# A helical minibinder against a DUF61 family protein

Our starting design is an 85-residue minibinder that lays two helices against a DUF61 family protein from Holophagaceae.

Target sequence: MESHKRPPVGPEEAFGRAFILPAKRARFIQFLANPRRRQEVLDRLGHGLPVIPELAREVPGPQDFPLELEKLLRGLGAGDGCHVIAYCLKADGKALPLREALNLVCMSEHGAILCCVPGRLAYYKPESPAPGILLELRPVT

Starting binder: QRRRRRLTEEEFERQKRALEARNERKQESLLEVARLVEEAKENAGGEDRDEIEERTAIVEEAYENFLKTMRRQLRSLEERYLGNR

In silico complex, binder last:
């Protein structure tokens, strides 16, 4: 067993480690990484996500306003891209420009997660009309 | 007979207005994504062609999914209102 540089944790694993309840975390990450099991997670995205409640807050106002969401996310440190986890979209598993991703997610009825800053900032959109959920892990100070 | 699932006229009109308003916002988002991708095509100058083609395919799929969803929702709403004509 040689010491090698570990590859960076991918955005989906980073999301699961930061925001998913400890008891559900390993299964969530493993299922998303397995092409045969990924769809089981995606099928249920619209119906809820087992997140750590202390890191989650509802987004004020309608979730169908991508420019307001972008302003909020950029104010919290989002850059120009994000990683997409989404039901029934070619965008699933891809990095897209933030504004494109937000418009795609806002036009969809289905659940999605936008990983804006890996392991630190994400937006979870459940099935409409449920409110969107901001997920934020702040540095300890 | 589907008595327990029938909408009143007032409920139908309210839900139809809400659906139409949401569809208008979704159409605006679709147009914005299409605009952003078209702008990227014009600015790329042939570079990143594969990435742009992929983003184009994402938009086209999103449009088709939007149309399918809208048709299904409208049909379902109409069935709940018109089921006892």
């Amino acid at each position: 067993m040689e010491s090698h540089k570990r590859p960076p944790v991918g955005p989906e694993e980073a999301f699961g480690r930061a925001f998913i309840l400890p008891a559900k975390r390993a299964r969530f990450i493993q299922f998303l990484a397995n092409p045969r099991r990924r769809q089981e997670v995606l099928d249920r995205l619209g119906h809820g996500l087992p997140v750590i409640p202390e890191l989650a807050r509802e987004v004020p106002g309608p979730q169908d306003f991508p420019l307001e969401l972008e302003k909020l996310l950029r104010g919290l440190g989002a850059g120009d891209g994000c990683h997409v986890i989404a039901y029934c979209l070619k965008a699933d598993g891809k990095a897209l420009p933030l504004r494109e991703a937000l418009n795609l997610v806002c036009m969809s009825e289905h659940g999605a997660i936008l990983c804006c800053v890996p392991g630190r900032l994400a937006y979870y959109k459940p099935e409409s009309p449920a409110p969107g959920i901001l997920l934020e892990l702040r540095p300890v100070t | 007979q589907r008595r327990r699932r029938r909408l009143t006229e007032e409920e139908f009109e309210r839900q139809k207005r809400a659906l139409e308003a949401r569809n208008e916002r979704k159409q605006e988002s679709l147009l914005e994504v299409a605009r952003l991708v078209e702008e990227a095509k014009e600015n790329a100058g042939g570079e990143d062609r594969d990435e742009i083609e992929e983003r184009t395919a994402i938009v086209e799929e999103a449009y088709e999914n939007f149309l399918k969803t809208m048709r299904r929702q409208l049909r379902s709403l109409e069935e709940r209102y018109l089921g006892n004509r």

Residues numbered 88 and above belong to the target, as do Asp64 and Phe65; all others named here are the binder's. Binder helix 1 runs from Asp64 and Glu109 along the target helix bearing Glu100, Leu104 and Met107. Helix 2 lies alongside, against the loop around Lys90.

Every structure and verdict we discuss comes from computation, with no assay behind it. Each mutant is built on the current lead, initially the starting design, and compared with it.

## The charged rim

We begin with Arg25→Tyr + Arg55→Lys + Ile58→Met. The arginines pair with Asp64 and Glu100 respectively, while Ile58 rests on Lys90, Ala91 and Leu104. The prediction is a much worse binder. No reliable pose emerges, though removing a salt bridge while reshaping a nonpolar contact could explain the loss.

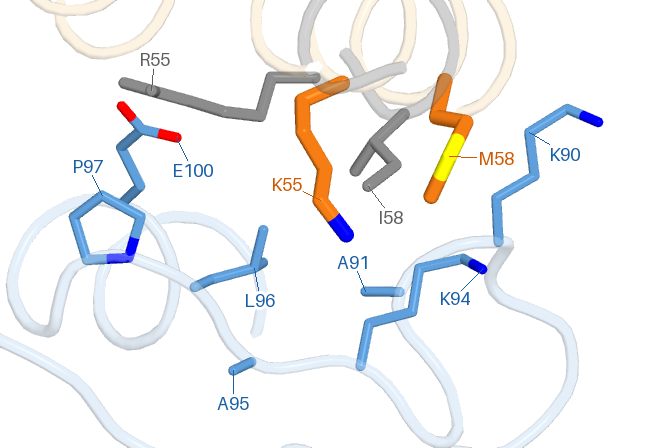
Ile58→Met and Arg55→Lys near Ala91 and Glu100, overlaid on the earlier pose, with old side chains gray, new ones orange and target residues blue. Only one of the repeated predictions is pictured each time, with dashes for its possible hydrogen bonds; the discussion ignores those that don't recur across predictions.

Next comes Arg22→Asn + Lys26→Leu + Leu36→Arg. Arg22 bridges to Asp64 and Glu109, Lys26 engages Met107 and Glu109, and Leu36 lies against Arg99 and Glu100. The combination seems strongly unfavorable to modelled binding. Its placement is uncertain, but the acidic patch probably misses those positive charges.

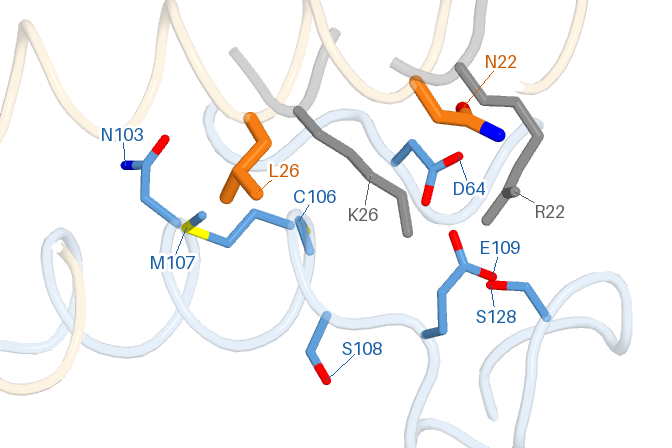
Lys26→Leu and Arg22→Asn near Asp64 and Glu109, overlaid on the earlier pose.

Lys26→Ile + Glu54→Asp + Ile58→Asn revisits the partners of Glu109 and Leu104, and shortens the acid paired with Lys94. We expect a large loss in affinity. There is no dependable pose; a polar amide plausibly suits Leu104 poorly, and isoleucine cannot form a salt bridge.

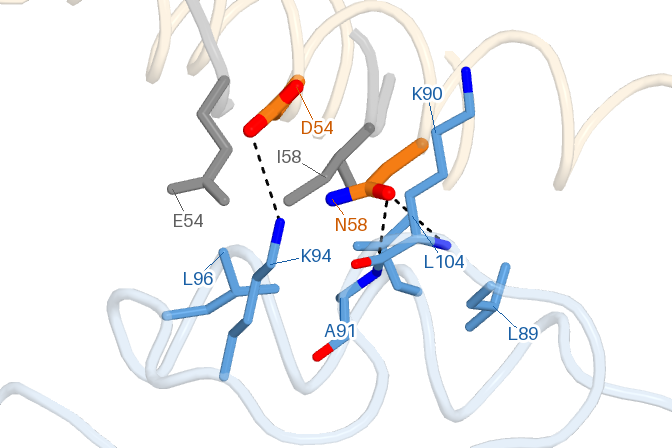
Ile58→Asn and Glu54→Asp near Ala91, Lys94 and Leu104.

Arg22→Tyr + Leu36→Tyr + Glu61→Tyr replaces residues facing the acidic patch, Arg99 and Glu100, and Lys90, whose backbone Glu61 hydrogen-bonds. This is predicted to bind far worse. The model cannot place it confidently, perhaps because bulky rings replace closely matched side chains.

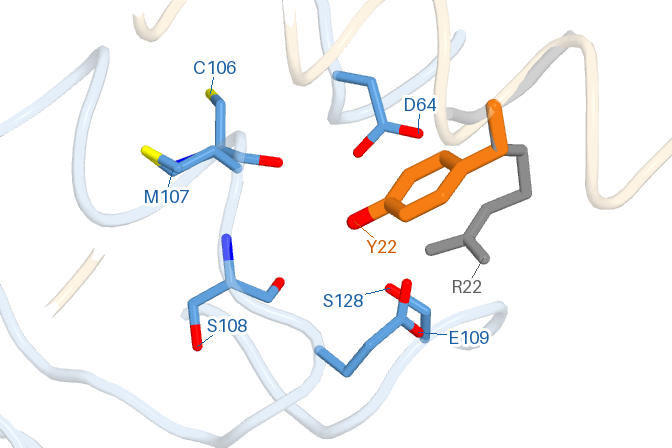
Arg22→Tyr near Asp64 and Glu109, overlaid on the earlier pose.

Arg22→Gln + Glu32→Gly + Glu54→Asp alters contacts with the acidic patch, Asn103 and Lys94. It appears highly unfavorable to computed binding. Gln22 only grazes Asp64 and Gly32 makes no lasting contact, while Asp54 keeps its salt bridge. That points toward lost charge and helix-weakening glycine as causes.

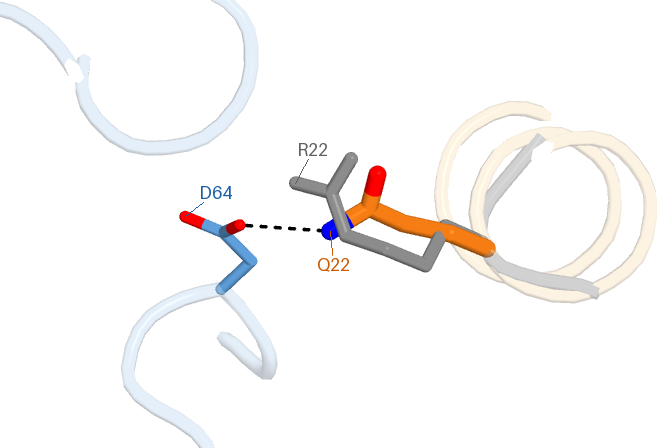
Arg22→Gln beside Asp64, with the old binder overlaid on the new pose.

Now take Arg22→Lys + Leu30→Pro + Glu54→Leu, whose original residues meet the acidic patch, Met107 and Lys94. Predicted affinity falls steeply, and no trustworthy pose remains. Proline probably disrupts helix 1, so we learn little about whether lysine can replace arginine.

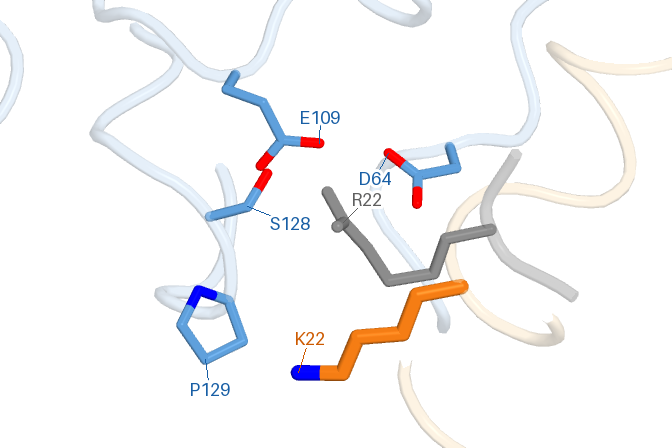
Arg22→Lys near Asp64 and Glu109, overlaid on the earlier pose.

## Around Leu104 and the Lys90 loop

In Val33→Met + Leu36→Ile + Ala62→Leu, the outgoing valine touches Asn103 and Leu104, the leucine Arg99 and Glu100, and the alanine Met107. The model suggests a worse binder. Met33 adds Glu100, Ile36 keeps its partners, and Leu62 reaches Cys88 and Leu104. But Ile58 loses Leu104, so added bulk may displace existing packing.

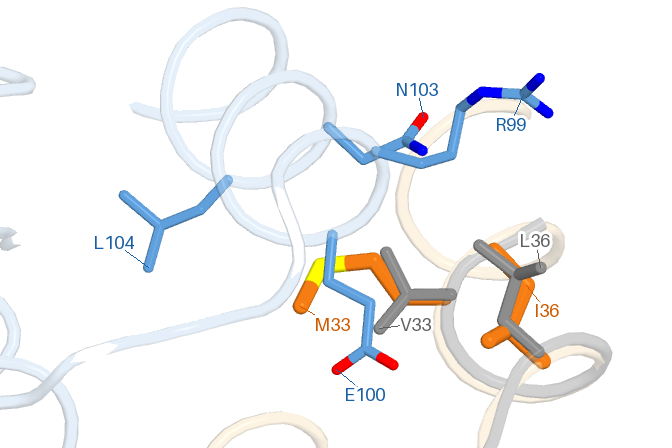
Val33→Met and Leu36→Ile near Arg99, Glu100, Asn103 and Leu104.

Consider Asn23→Phe + Glu61→Asp + Asn65→Met. Asn23 has no steady partner, Glu61 touches Leu89 and Lys90, and Asn65 hydrogen-bonds to the Cys88 backbone. This seems favorable to predicted binding, and it becomes the current lead. Met65 lies against Cys88 and Leu89, Asp61 retains the Lys90 backbone bond, and Phe23 stays unengaged. Nonpolar packing on the loop is a plausible benefit, although no mutation is isolated.

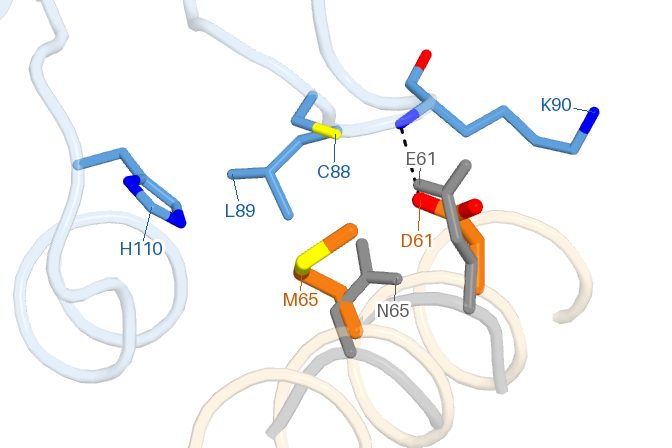
Glu61→Asp and Asn65→Met near Cys88, Leu89 and Lys90.

On this background we try Leu36→Ile + Ile58→Lys + Ala62→Ile. The first two sit on Glu100 and Leu104 respectively; Ala62 now just brushes Leu89, Leu104 and Met107. We expect a sharp loss in affinity. No clear pose results, and placing a charge against Leu104 is one likely problem.

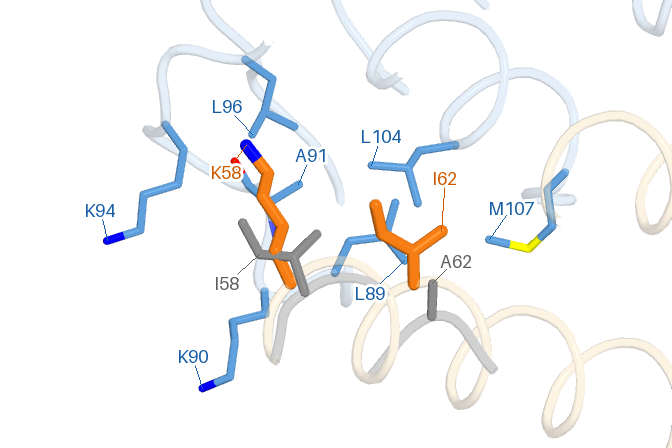
Ile58→Lys and Ala62→Ile near Ala91, Leu104 and Met107, overlaid on the earlier pose.

Leu30→Ile + Leu36→Lys + Phe66→His changes a faint Met107 contact, the packing on Arg99 and Glu100, and a firmer Met107 contact. The forecast is a worse binder. Ile30 and Lys36 hardly reach the target, His66 disengages, and Lys26 loses its Glu109 salt bridge. Thinner nonpolar coverage probably contributes.

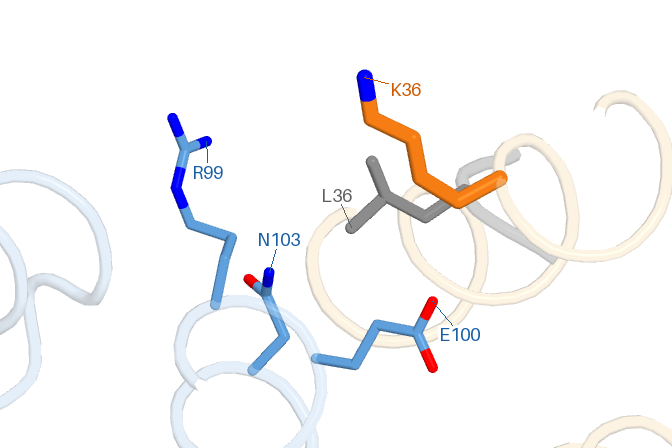
Leu36→Lys near Arg99, Glu100 and Asn103.

Leu36→Trp + Arg55→His + Ala62→Phe replaces the leucine on Arg99 and Glu100, the arginine on Pro97 and Glu100, and the alanine near Leu104. This looks very unfavorable to modelled binding. Without a credible pose, crowding and a lost salt bridge remain guesses.

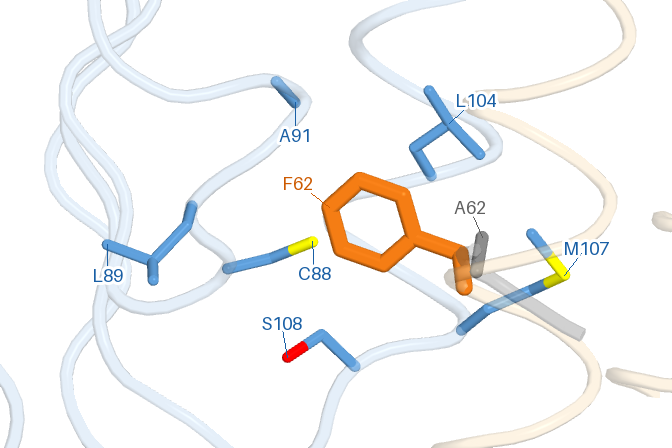
Ala62→Phe near Leu89, Leu104 and Met107.

With Glu32→Val + Glu54→Ala + Ile58→Val, we trim the partners of Asn103, Lys94 and Leu104. The mutant is expected to lose affinity. The valines keep those positions' contacts, but Ala54 lets go of Lys94, making the missing salt bridge a reasonable suspect.

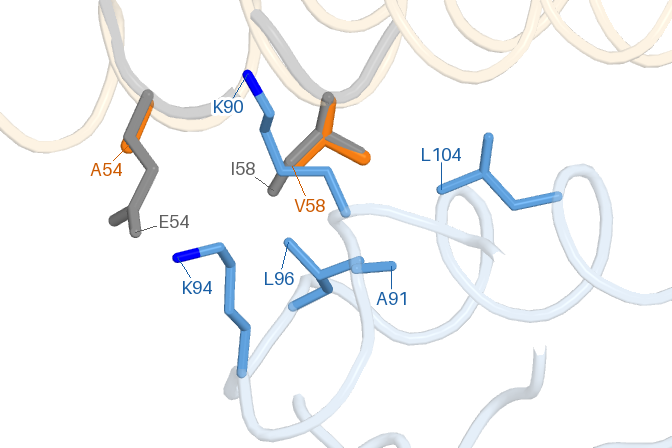
Ile58→Val and Glu54→Ala near Ala91, Lys94 and Leu104.

Leu36→Trp + Ala62→Phe + Gln73→Arg repeats the aromatic substitutions near Glu100 and Leu104, and replaces a glutamine that skims Glu109. The prediction is a far worse binder. Trp36 reaches Leu96 and Pro97, Phe62 meets Leu89, Leu104 and Met107, and Arg73 pairs with Glu109. Yet Arg55 loses Pro97 and Lys26 loses its Ser108 backbone bond, suggesting that the rings disturb the fit.

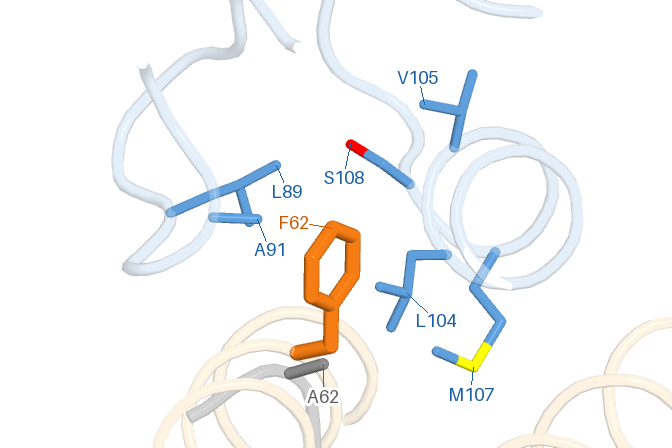
Ala62→Phe near Leu89, Leu104 and Met107.

Arg25→Lys + Asp61→Asn + Ala62→Thr touches the Asp64 salt bridge, the Lys90 backbone bond and the light contact near Leu104. These modest changes seem strongly unfavorable to computed binding. Thr62 packs against Leu104 and Met107, but Lys25 scarcely reaches Asp64 and Asn61 loses the hydrogen bond. Precise polar geometry probably matters here.

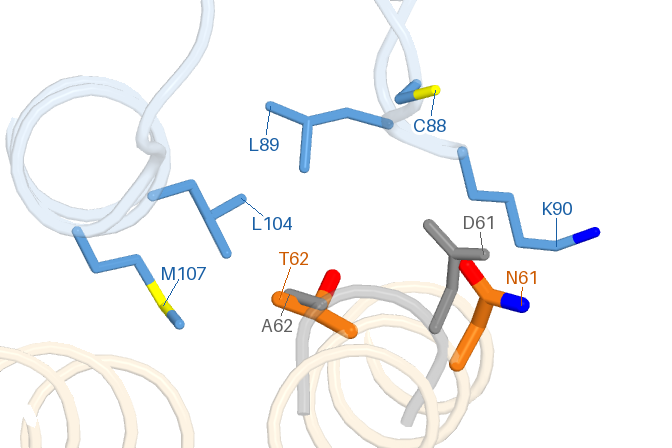
Asp61→Asn and Ala62→Thr near Lys90, Leu104 and Met107.

## Along Met107 and Glu109

In Ser29→Ala + Val33→Leu + Thr69→Asp, the serine rests on Asn103 and Met107, the valine on Glu100, Asn103 and Leu104, and the threonine lightly on Glu109. We predict a gain in affinity, and this becomes the current lead. Ala29 adds Cys106, Leu33 covers Glu100 and Leu104, and Asp69 hydrogen-bonds to His110. Helix-friendly packing and the new bond may share the credit.

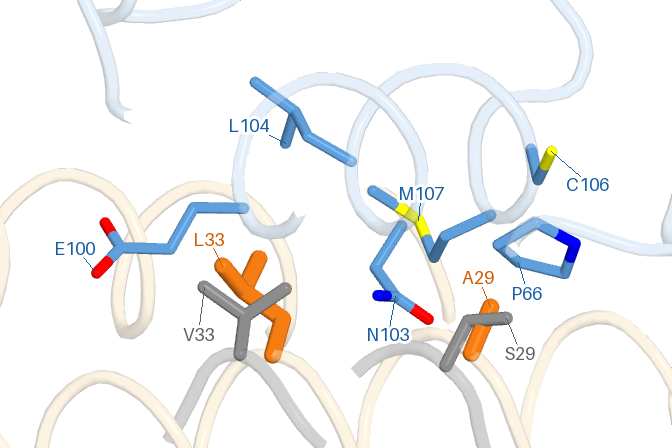
Ser29→Ala and Val33→Leu near Asn103, Leu104, Cys106 and Met107.

Leu33→Ile + Arg55→Tyr + Phe66→Tyr changes residues on Leu104, Glu100 and Met107 respectively. The model indicates a much worse binder. Ile33 trades Glu100 for Asn103, Tyr55 touches Glu100 without a salt bridge, and Tyr66 barely meets Met107. Both charge pairing and packing appear to suffer.

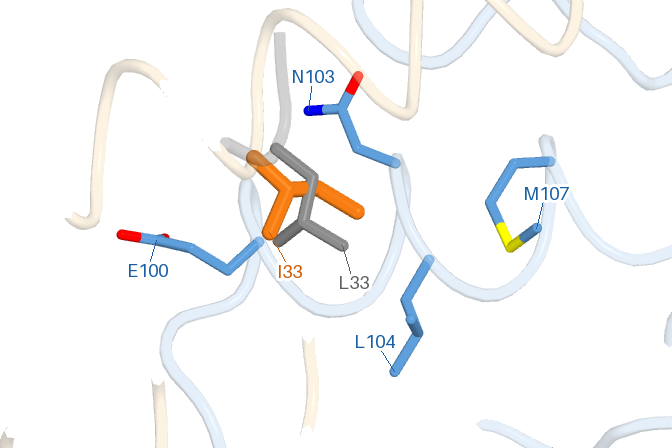
Leu33→Ile near Glu100, Asn103 and Leu104.

Arg22→Ile + Leu30→Met + Ala57→Gly replaces the arginine on Glu109 and Pro129, the leucine on Met107 and the alanine on Lys90. This seems highly unfavorable to predicted binding. Met30 holds Met107, but Ile22 and Gly57 keep only glancing contacts. The lost charge and a more flexible helix are likely contributors.

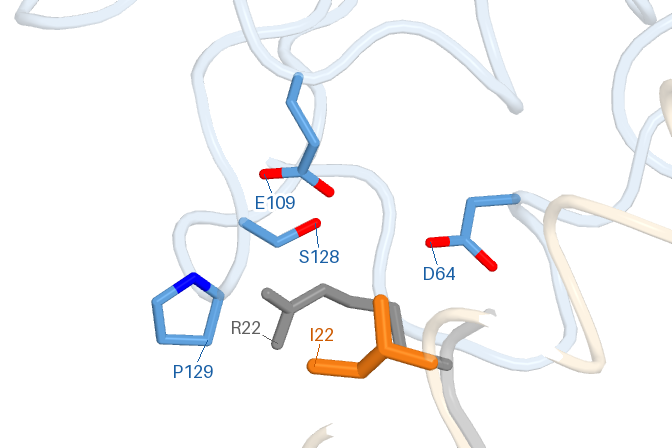
Arg22→Ile near Asp64, Glu109 and Pro129.

## The whole interface

The best design carries Asn23→Phe + Ser29→Ala + Val33→Leu + Glu61→Asp + Asn65→Met + Thr69→Asp. It is predicted to bind far better than the start, with a confidently modelled interface.

Final binder: QRRRRRLTEEEFERQKRALEARFERKQEALLELARLVEEAKENAGGEDRDEIEERTAIVEDAYEMFLKDMRRQLRSLEERYLGNR

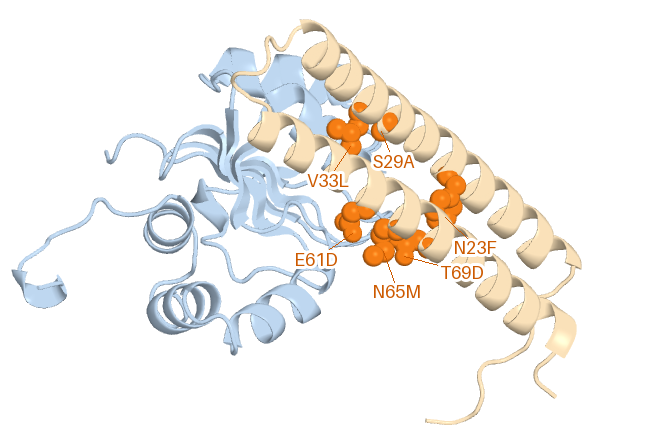
The final complex, with the target pale blue, the binder pale orange and side chains differing from the start as orange spheres.

So what does this target want? Since mutations come in groups, our reading of each position is an inference. The predictions favor positive Arg22, Arg25 and Lys26 at the Asp64 and Glu109 patch, Arg55 opposite Glu100, and an acid at 54 opposite Lys94.

In the middle, they favor fitted nonpolar side chains: Ala29, Leu30, Leu33, Leu36, Ile58 and Phe66 along the target helix, and Met65 on Cys88 and Leu89. Asp61 and Asp69 supply hydrogen bonds to the Lys90 backbone and His110.

They argue against neutralizing the salt bridges, putting charges at 36 or 58, enlarging Ala62, or introducing proline or glycine into the helices.